Side-chain swaps in a minibinder against an Enterococcus winged helix-turn-helix protein

The target is a winged helix-turn-helix domain-containing protein from Enterococcus, and the sequence used here may be just one domain of it. Its binding site combines a helical surface, a short exposed strand and the loops around them.

Target sequence: MKPLLYNYYIDYTKKDKTRLIILCLLHELRVISVQQLIDFFQIERLSAESTVYKHLNLLKTDGLIAQSKNGMHTFYYLTKEGHNYIGGYYTLPKVPEYNLQHHLQINDYLIKMLELCNNHPHFKAVVSERRKVYEVKDEK

The binder is an 87-residue minibinder that faces this site with three strands and two helices.

Starting binder sequence: MILYAAQVVNQRDEVFFYLIPAPKQETEEGEDRSIADAKKQAAENYSVQMGKKEPVKVTFFVFDGPDEELDDLMQELSEIIDKFFNQ

Backbone model:
Amino acid sequence: MKPLLYNYYIDYTKKDKTRLIILCLLHELRVISVQQLIDFFQIERLSAESTVYKHLNLLKTDGLIAQSKNGMHTFYYLTKEGHNYIGGYYTLPKVPEYNLQHHLQINDYLIKMLELCNNHPHFKAVVSERRKVYEVKDEK
Amino acid sequence: MILYAAQVVNQRDEVFFYLIPAPKQETEEGEDRSIADAKKQAAENYSVQMGKKEPVKVTFFVFDGPDEELDDLMQELSEIIDKFFNQ
């Protein structure tokens, strides 16, 4: 299995991969719909749909993610508490207020490309737009 | 060879794709520089195509393998991109 968006800059040693993957995806993608998350987990052969729903409910109850609605679609985003929990490398992502549907459509393109690429023998990784690359390391 | 399939998103949330080949890197620092250079190249490809320079967001799908196999992949991806994304 190839390295993905999650854990690329965040070193988690916790045993519950599904919970951590969801938090890391929200950190990288800002927002995600339930269907997009299920599609991601199916493409990557990670967790079953029911396991994804279970962890979404647990994360919401724990206050680490929040749920909102745009028309008929439910989507999730990272709370400050969730960001702190994973030690997020980027700033807390902002939920798009006026372009939300377009942002979700951008995620659809990402998932489509991942579906096309995932089975290719030389596919290595996805590098998200949020990943910063520094030429000179911070001394910290 | 490393191949970067770049998903470029402009400020109007329009999506463009470019293929950017690069030399393999042997160190983590070299890989970071390669990614930074590829990001600059993707932004330049976009600016040339659109005839103006503006901020873009770049996501990469990264492939790493032998030159001959990645050249074949580049041709395959170019056809897929033209069919589904850059109409």
């Amino acid at each position: 299995m190839k390295p993905l968006l999650y854990n690329y800059y965040i070193d988690y040693t916790k045993k519950d991969k599904t919970r951590l993957i969801i938090l890391c995806l929200l950190h990288e993608l800002r927002v995600i719909s339930v269907q997009q998350l299920i599609d991601f987990f199916q493409i990557e052969r990670l967790s079953a749909e029911s396991t994804v729903y279970k962890h979404l409910n647990l994360l919401k109850t724990d206050g680490l993610i929040a749920q909102s609605k745009n028309g008929m679609h439910t989507f999730y985003y990272l709370t400050k508490e969730g960001h702190n929990y994973i030690g997020g490398y980027y700033t807390l992502p902002k939920v798009p207020e006026y372009n939300l549907q377009h942002h979700l459509q951008i995620n659809d393109y990402l998932i489509k490309m991942l579906e096309l690429c995932n089975n290719h023998p030389h596919f290595k990784a996805v590098v998200s737009e949020r990943r910063k690359v520094y030429e000179v390391k911070d001394e910290k | 060879m490393i191949l970067y399939a770049a998903q470029v998103v402009n400020q109007r949330d329009e999506v463009f794709f470019y293929l950017i080949p690069a030399p393999k890197q042997e160190t983590e620092e070299g890989e970071d520089r390669s990614i930074a250079d590829a990001k600059k190249q993707a932004a330049e490809n976009y600016s040339v195509q659109m005839g103006k320079k503006e901020p873009v967001k770049v996501t990469f799908f990264v492939f790493d393998g032998p030159d001959e196999e990645l050249d074949d992949l580049m041709q395959e991806l170019s056809e897929i991109i033209d069919k589904f994304f850059n109409q």

All structures and binding effects described here come from computation, and none was measured in a laboratory. Each step makes a swap in the parent, meaning the best design so far, and the swap is carried forward only if the variant ranks higher.

In the starting model, the binder's third strand pairs with the target strand running from K124 to V127. Its first and second strands lie against the target helix bearing I106, Y109 and M113. Its first helix reaches target R131 and V133, while its second passes target H120 and H122.

What is the predicted verdict on T59->K, in the binder's third strand: a help, a hindrance or neither? Neither, really, so the parent stays. Threonine hydrogen-bonds to the backbone of target E129. Lysine gives up that bond, but forms a salt bridge with target E28 and rests against target L110 and S128. Binder K39 also gains a salt bridge to target E129, while some packing is lost elsewhere. The gains and losses appear to cancel.

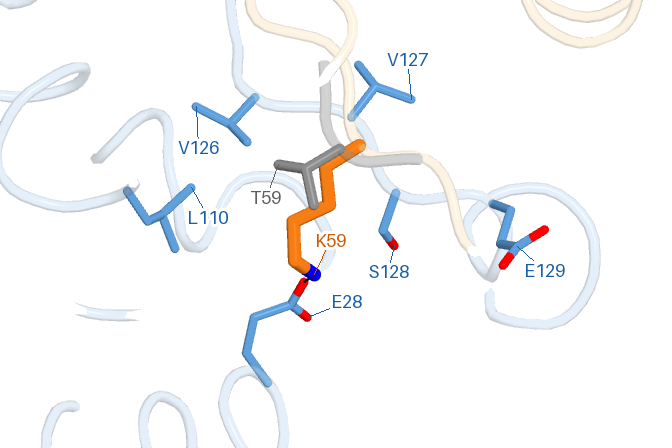
T59->K near target E28, L110, S128 and E129, with the old side chain in gray, the new one in orange and target residues in blue. Dashes in these pictures mark polar contacts in a single prediction; the text follows the consensus of the predictions, so the two can differ.

How does modelled binding shift, if at all, with F85->V in the binder's second helix? It hardly shifts, and the swap is not kept. Phenylalanine lies against target Y109, K112 and M113, whereas the shorter valine makes no lasting contact. Binder F17 and F84 both pick up contact with target Y109, which may make up for the missing ring.

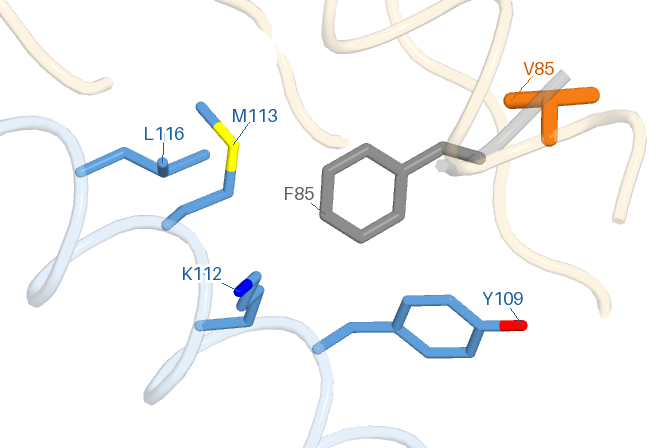
F85->V beside target Y109, K112, M113 and L116.

With F63->E in its third strand, would the binder be expected to hold the target more firmly? No, far less firmly, and the parent stands. Phenylalanine nestles among target C117, H120, H122 and F123. The glutamate variant cannot be placed reliably on the target, so its contacts are unknown. A likely reason is the cost of burying a charge where a large nonpolar ring fits.

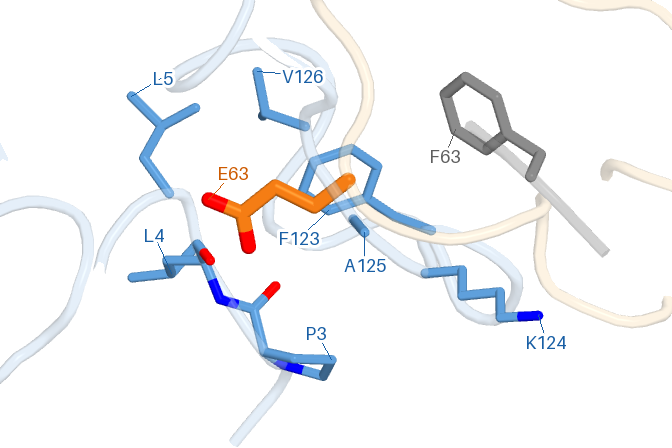
F63->E, with the variant laid onto the parent's pose, near target P3 to L5 and F123 to V126.

How would you describe the computed impact of E76->R, in the binder's second helix? Negligible, most likely, so E76 remains. Glutamate has no stable partner on the target, and arginine only grazes target H120. Elsewhere, the salt bridge from binder D32 to target R131 drops out at no evident cost. Position 76 seems peripheral enough to accept either charge.

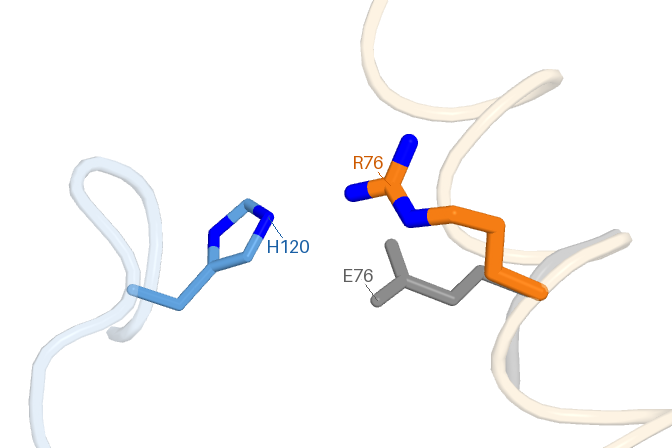
E76->R next to target H120.

Is T59->E, in the binder's third strand, a predicted upgrade? No, a large downgrade, and it is dropped. The parent's threonine bonds to the backbone of target E129, but the variant yields no trustworthy bound arrangement. Losing that bond is unlikely to be the whole cause, since lysine loses it harmlessly. More plausibly, a negative charge is unwelcome near target E28 and E129.

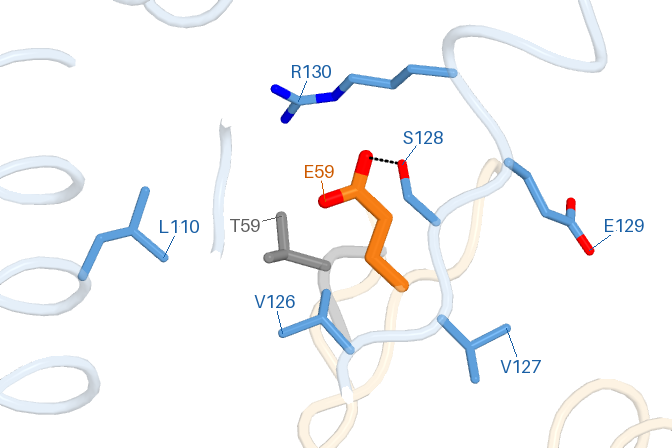
T59->E near target L110 and V126 to R130.

Does K57->I, in the binder's third strand, help predicted binding, hinder it or do neither? Neither, really, and the parent is unchanged. Lysine leans on target E129 but sits close to the like charge of target R30. Isoleucine removes that repulsion, keeps the E129 contact and adds one with target I106. However, binder D13 loses its own contact with I106 and binder T59 loses its hydrogen bond, which may offset the benefit.

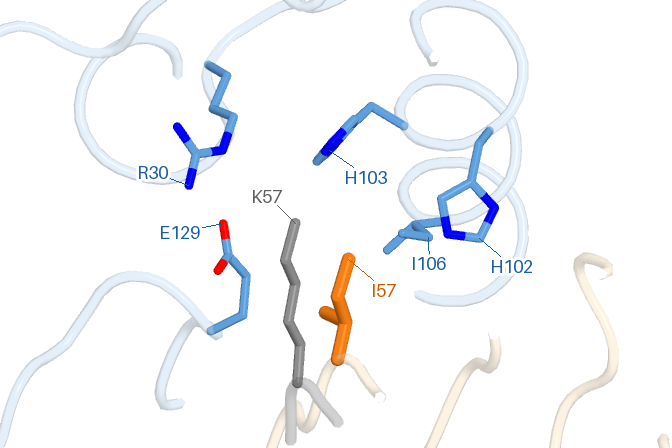
K57->I among target R30, H102, H103, I106 and E129.

Which way, if any, does computed binding move with F61->R in the binder's third strand? It moves downward, so F61 stays. Phenylalanine fills a hydrophobic patch formed by target L110, M113, L114, C117, F123 and V126. Arginine retains C117 and F123 and reaches target P3, but the binder shifts, and its V9 and D13 come away from target I106. A flexible, charged side chain is probably a poor match for this oily surface.

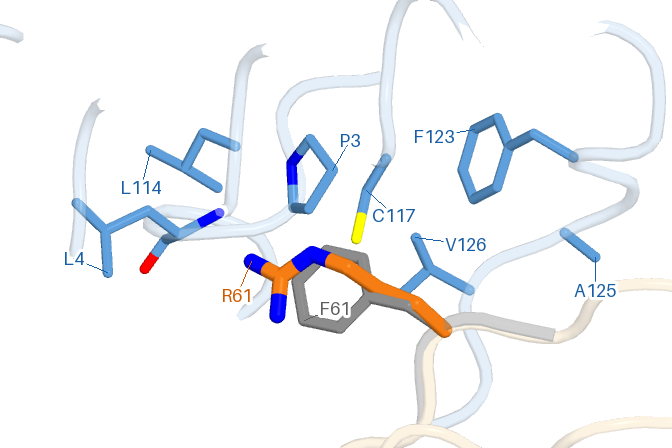
F61->R, with the old binder laid onto the new pose, near target P3, L114, C117, F123 and V126.

Would F84->N, in the second helix, give the binder a firmer modelled grip? Yes, a firmer one, and this variant becomes the parent. Phenylalanine has no consistent contact with the target, and asparagine only brushes target K112. Binder T59 loses its hydrogen bond, some packing disappears, and binder D32 comes near the like charge of target E135. These contacts do not explain the gain, although a polar residue may suit this edge position better than an unused hydrophobic ring.

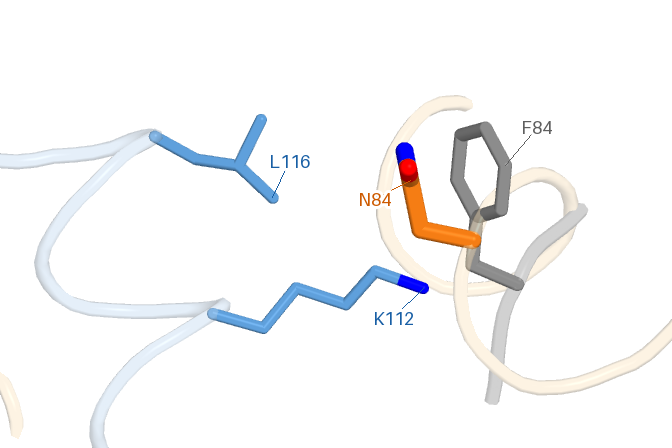
F84->N beside target K112 and L116.

What effect is K57->L, in the binder's third strand, predicted to have on binding? A negative one, most likely, so the parent carrying N84 stands. Lysine rests against target E129, while leucine scarcely reaches it. Removing the charge near target R30 is evidently not enough. Isoleucine, tolerated in the earlier parent, keeps the E129 contact, which suggests that fit against this part of the target matters.

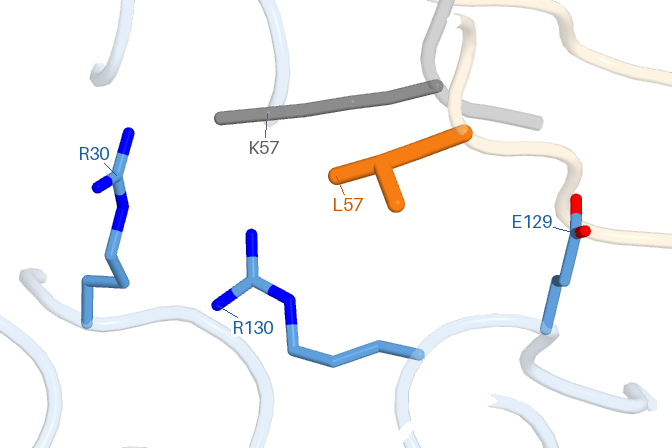
K57->L near target R30, E129 and R130.

Is F17->P, in the binder's second strand, an upgrade in the model? No, a downgrade, and it is set aside. The ring that meets target M113 gives way to a proline with no persistent target contact. Proline also lacks a backbone amide hydrogen and fits poorly within most strands, so it may disturb the binder's own sheet.

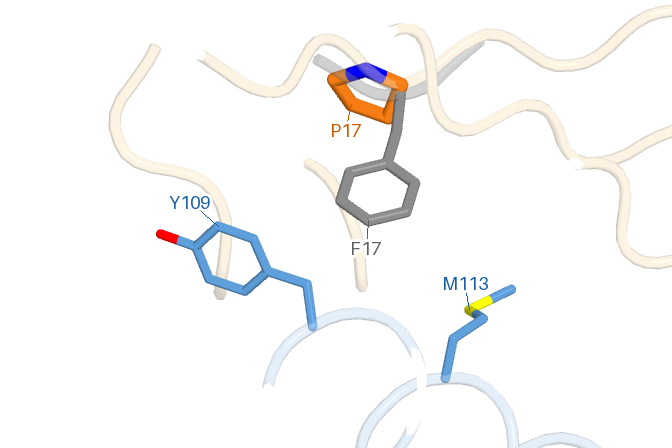
F17->P beside target Y109 and M113.

What is your verdict on F61->S, in the binder's third strand: help, hindrance or neither? A predicted hindrance, so the parent is retained. Where phenylalanine presses into the hydrophobic patch, serine only skims target M113, F123, A125 and V126, and misses L110, L114 and C117. Together with the arginine result, this suggests that the position needs both bulk and nonpolar character.

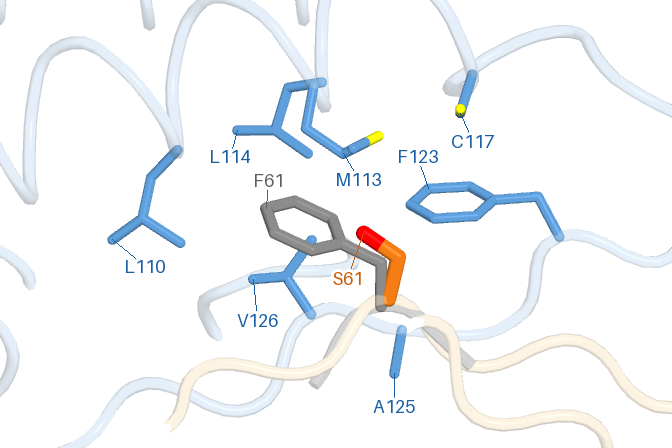
F61->S among target L110, M113, L114, C117, F123 and V126.

How does predicted binding shift, if at all, with K39->F in the binder's first helix? It doesn't shift appreciably, and K39 stays. Lysine makes glancing contact with target K132 and V133, and phenylalanine does so with K132 alone, while binder I35 loses contact with target V127. A large hydrophobic group presumably adds little when it finds no surface to settle against.

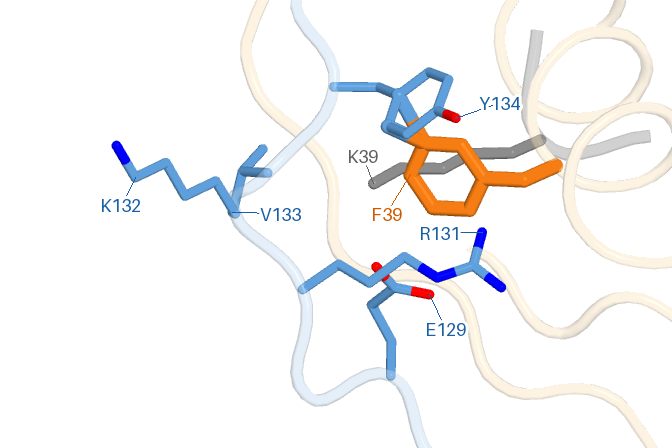
K39->F near target E129, R131, K132, V133 and Y134.

If the third strand carried V58->H, would the binder be expected to hold on more firmly? No, less firmly, and the swap is discarded. Valine lightly touches target V127, S128 and E129, whereas histidine hydrogen-bonds with E129 through both backbone and side chain. The added bonds leave the decline unexplained. One possibility is that valine, which favors strand geometry, better supports the binder's pairing edge.

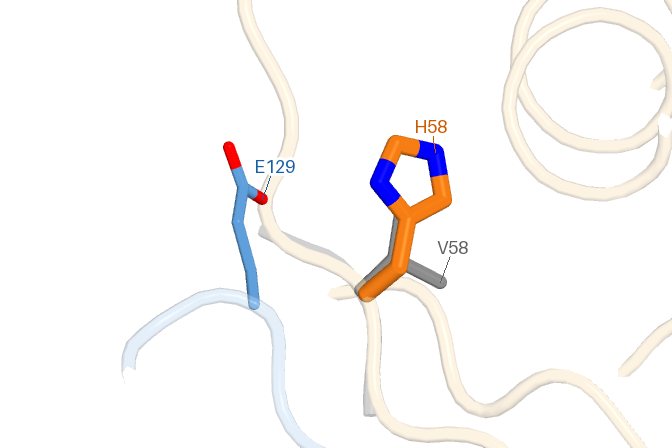
V58->H next to target E129.

How would you describe the modelled impact of D64->A, in the binder's third strand? Strongly negative, most likely, so D64 is retained. Aspartate forms a salt bridge with target K124 while its backbone bonds to that of target H122. Alanine cannot make the bridge, and its backbone pairs with target K124 and A125 instead. The binder slides, pulling its V15 off target Y109 and its F17 off target M113. The charge pair may therefore help keep the strands in register.

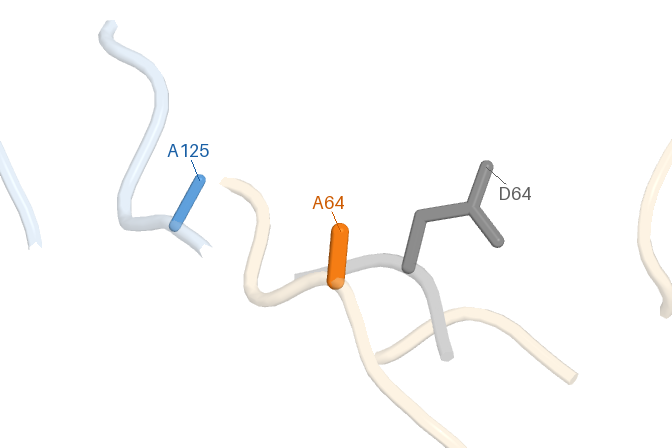
D64->A, with the old binder laid onto the new pose, beside target A125.

Does L73->I, in the binder's second helix, count as a predicted upgrade? No, more of a sidegrade, and it is not carried forward. Both side chains lie against target H120, and isoleucine also reaches target P121. Binder E76 gains contact with H120 as binder F63 loses it, so this conservative swap seems merely to redistribute the packing.

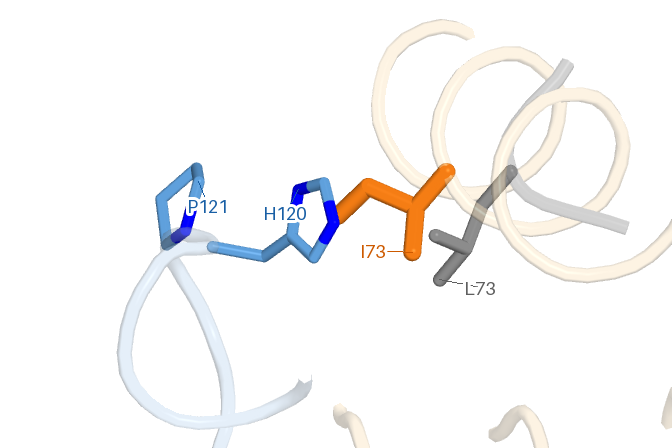
L73->I beside target H120 and P121.

Is K57->D, in the binder's third strand, a help, a hindrance or neither for computed binding? A major hindrance, and the parent stays. Lysine's contact with target E129 vanishes, and aspartate finds no steady partner, despite the positive target R30 in the vicinity. Repulsion from E129 may add to the loss. Across the swaps at this position, predicted binding falls as the E129 contact fades.

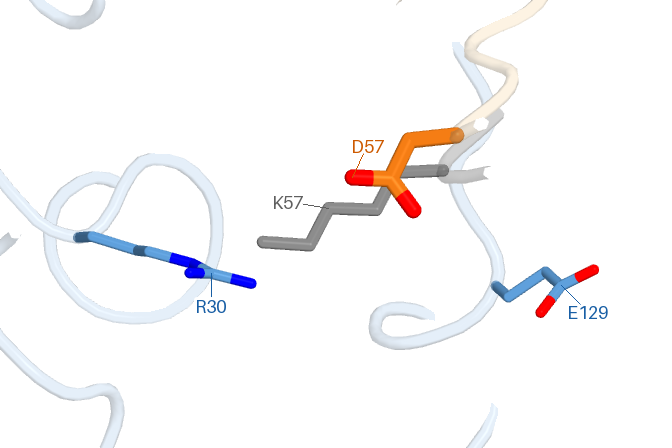
K57->D near target R30 and E129.

Where does predicted binding go with F63->I in the binder's third strand? It goes sharply downward, so F63 remains. Phenylalanine contacts target C117, H120, H122 and F123, but isoleucine meets target M113 and F123, with the binder docked differently. Since both glutamate and isoleucine fare badly, hydrophobicity alone seems insufficient, and the ring's reach and flat shape probably matter.

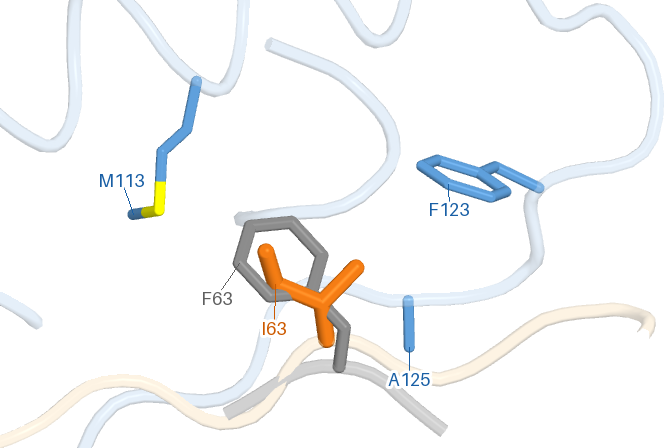
F63->I, with the old binder laid onto the new pose, near target M113, F123 and A125.

With V15->F in its second strand, would the modelled binder hold the target more firmly? Yes, more firmly, and the variant becomes the parent. Valine reaches only target Y109, while phenylalanine spreads across target Q105, I106 and Y109. Binder V9 also gains contact with target H102, and binder I35 and A36 settle onto target V133. The larger ring probably helps by covering more of the target helix.

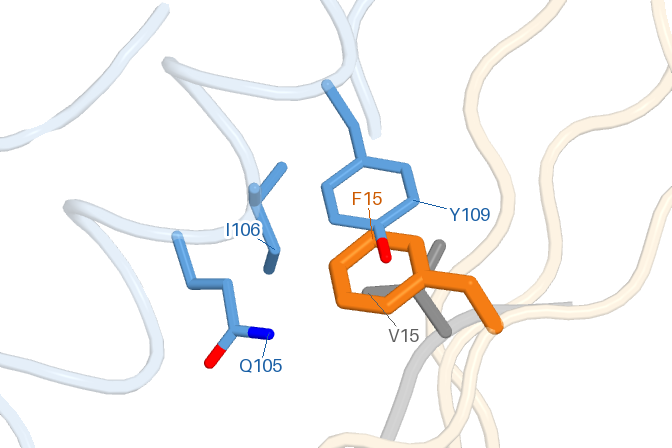
V15->F beside target Q105, I106 and Y109.

The best design in the series carries F84->N + V15->F. It ranks far above the start in predicted binding, and its interface is modelled with confidence.

Final binder sequence: MILYAAQVVNQRDEFFFYLIPAPKQETEEGEDRSIADAKKQAAENYSVQMGKKEPVKVTFFVFDGPDEELDDLMQELSEIIDKNFNQ

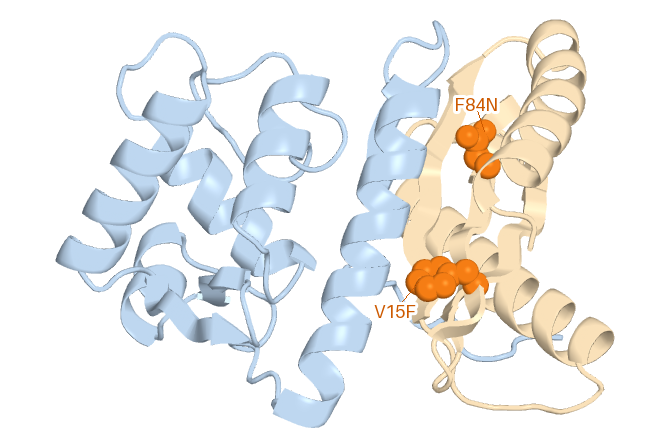
The whole final complex, with the target in pale blue, the binder in pale orange and the side chains changed by F84->N + V15->F as orange spheres.

The predictions favor a binder that pairs a strand with target K124 to V127, through the backbones of binder F60 and V62, and anchors it with well-matched side chains. Binder position 61 wants a large nonpolar group against target L110, M113, F123 and V126. Position 63 appears to need an aromatic ring among target C117, H120, H122 and F123, and position 64 an acidic partner for target K124.

Around that core, the models favor phenylalanine at binder positions 15 and 17, facing the target helix, and polar asparagine at 84, which in the final complex lies against target K112 and L116. Binder position 57 does best with a side chain that stays against target E129, as lysine and isoleucine do, and position 58 prefers valine to histidine. Binder positions 39, 73, 76 and 85 tolerate the swaps tried without benefiting from them.

The predictions argue against acidic residues at binder positions 57 and 59, charged or smaller replacements for the rings at 61 and 63, proline in the second strand, and loss of the salt bridge at 64. Extra hydrogen bonds or relief from a nearby like charge do not by themselves ensure better predicted binding.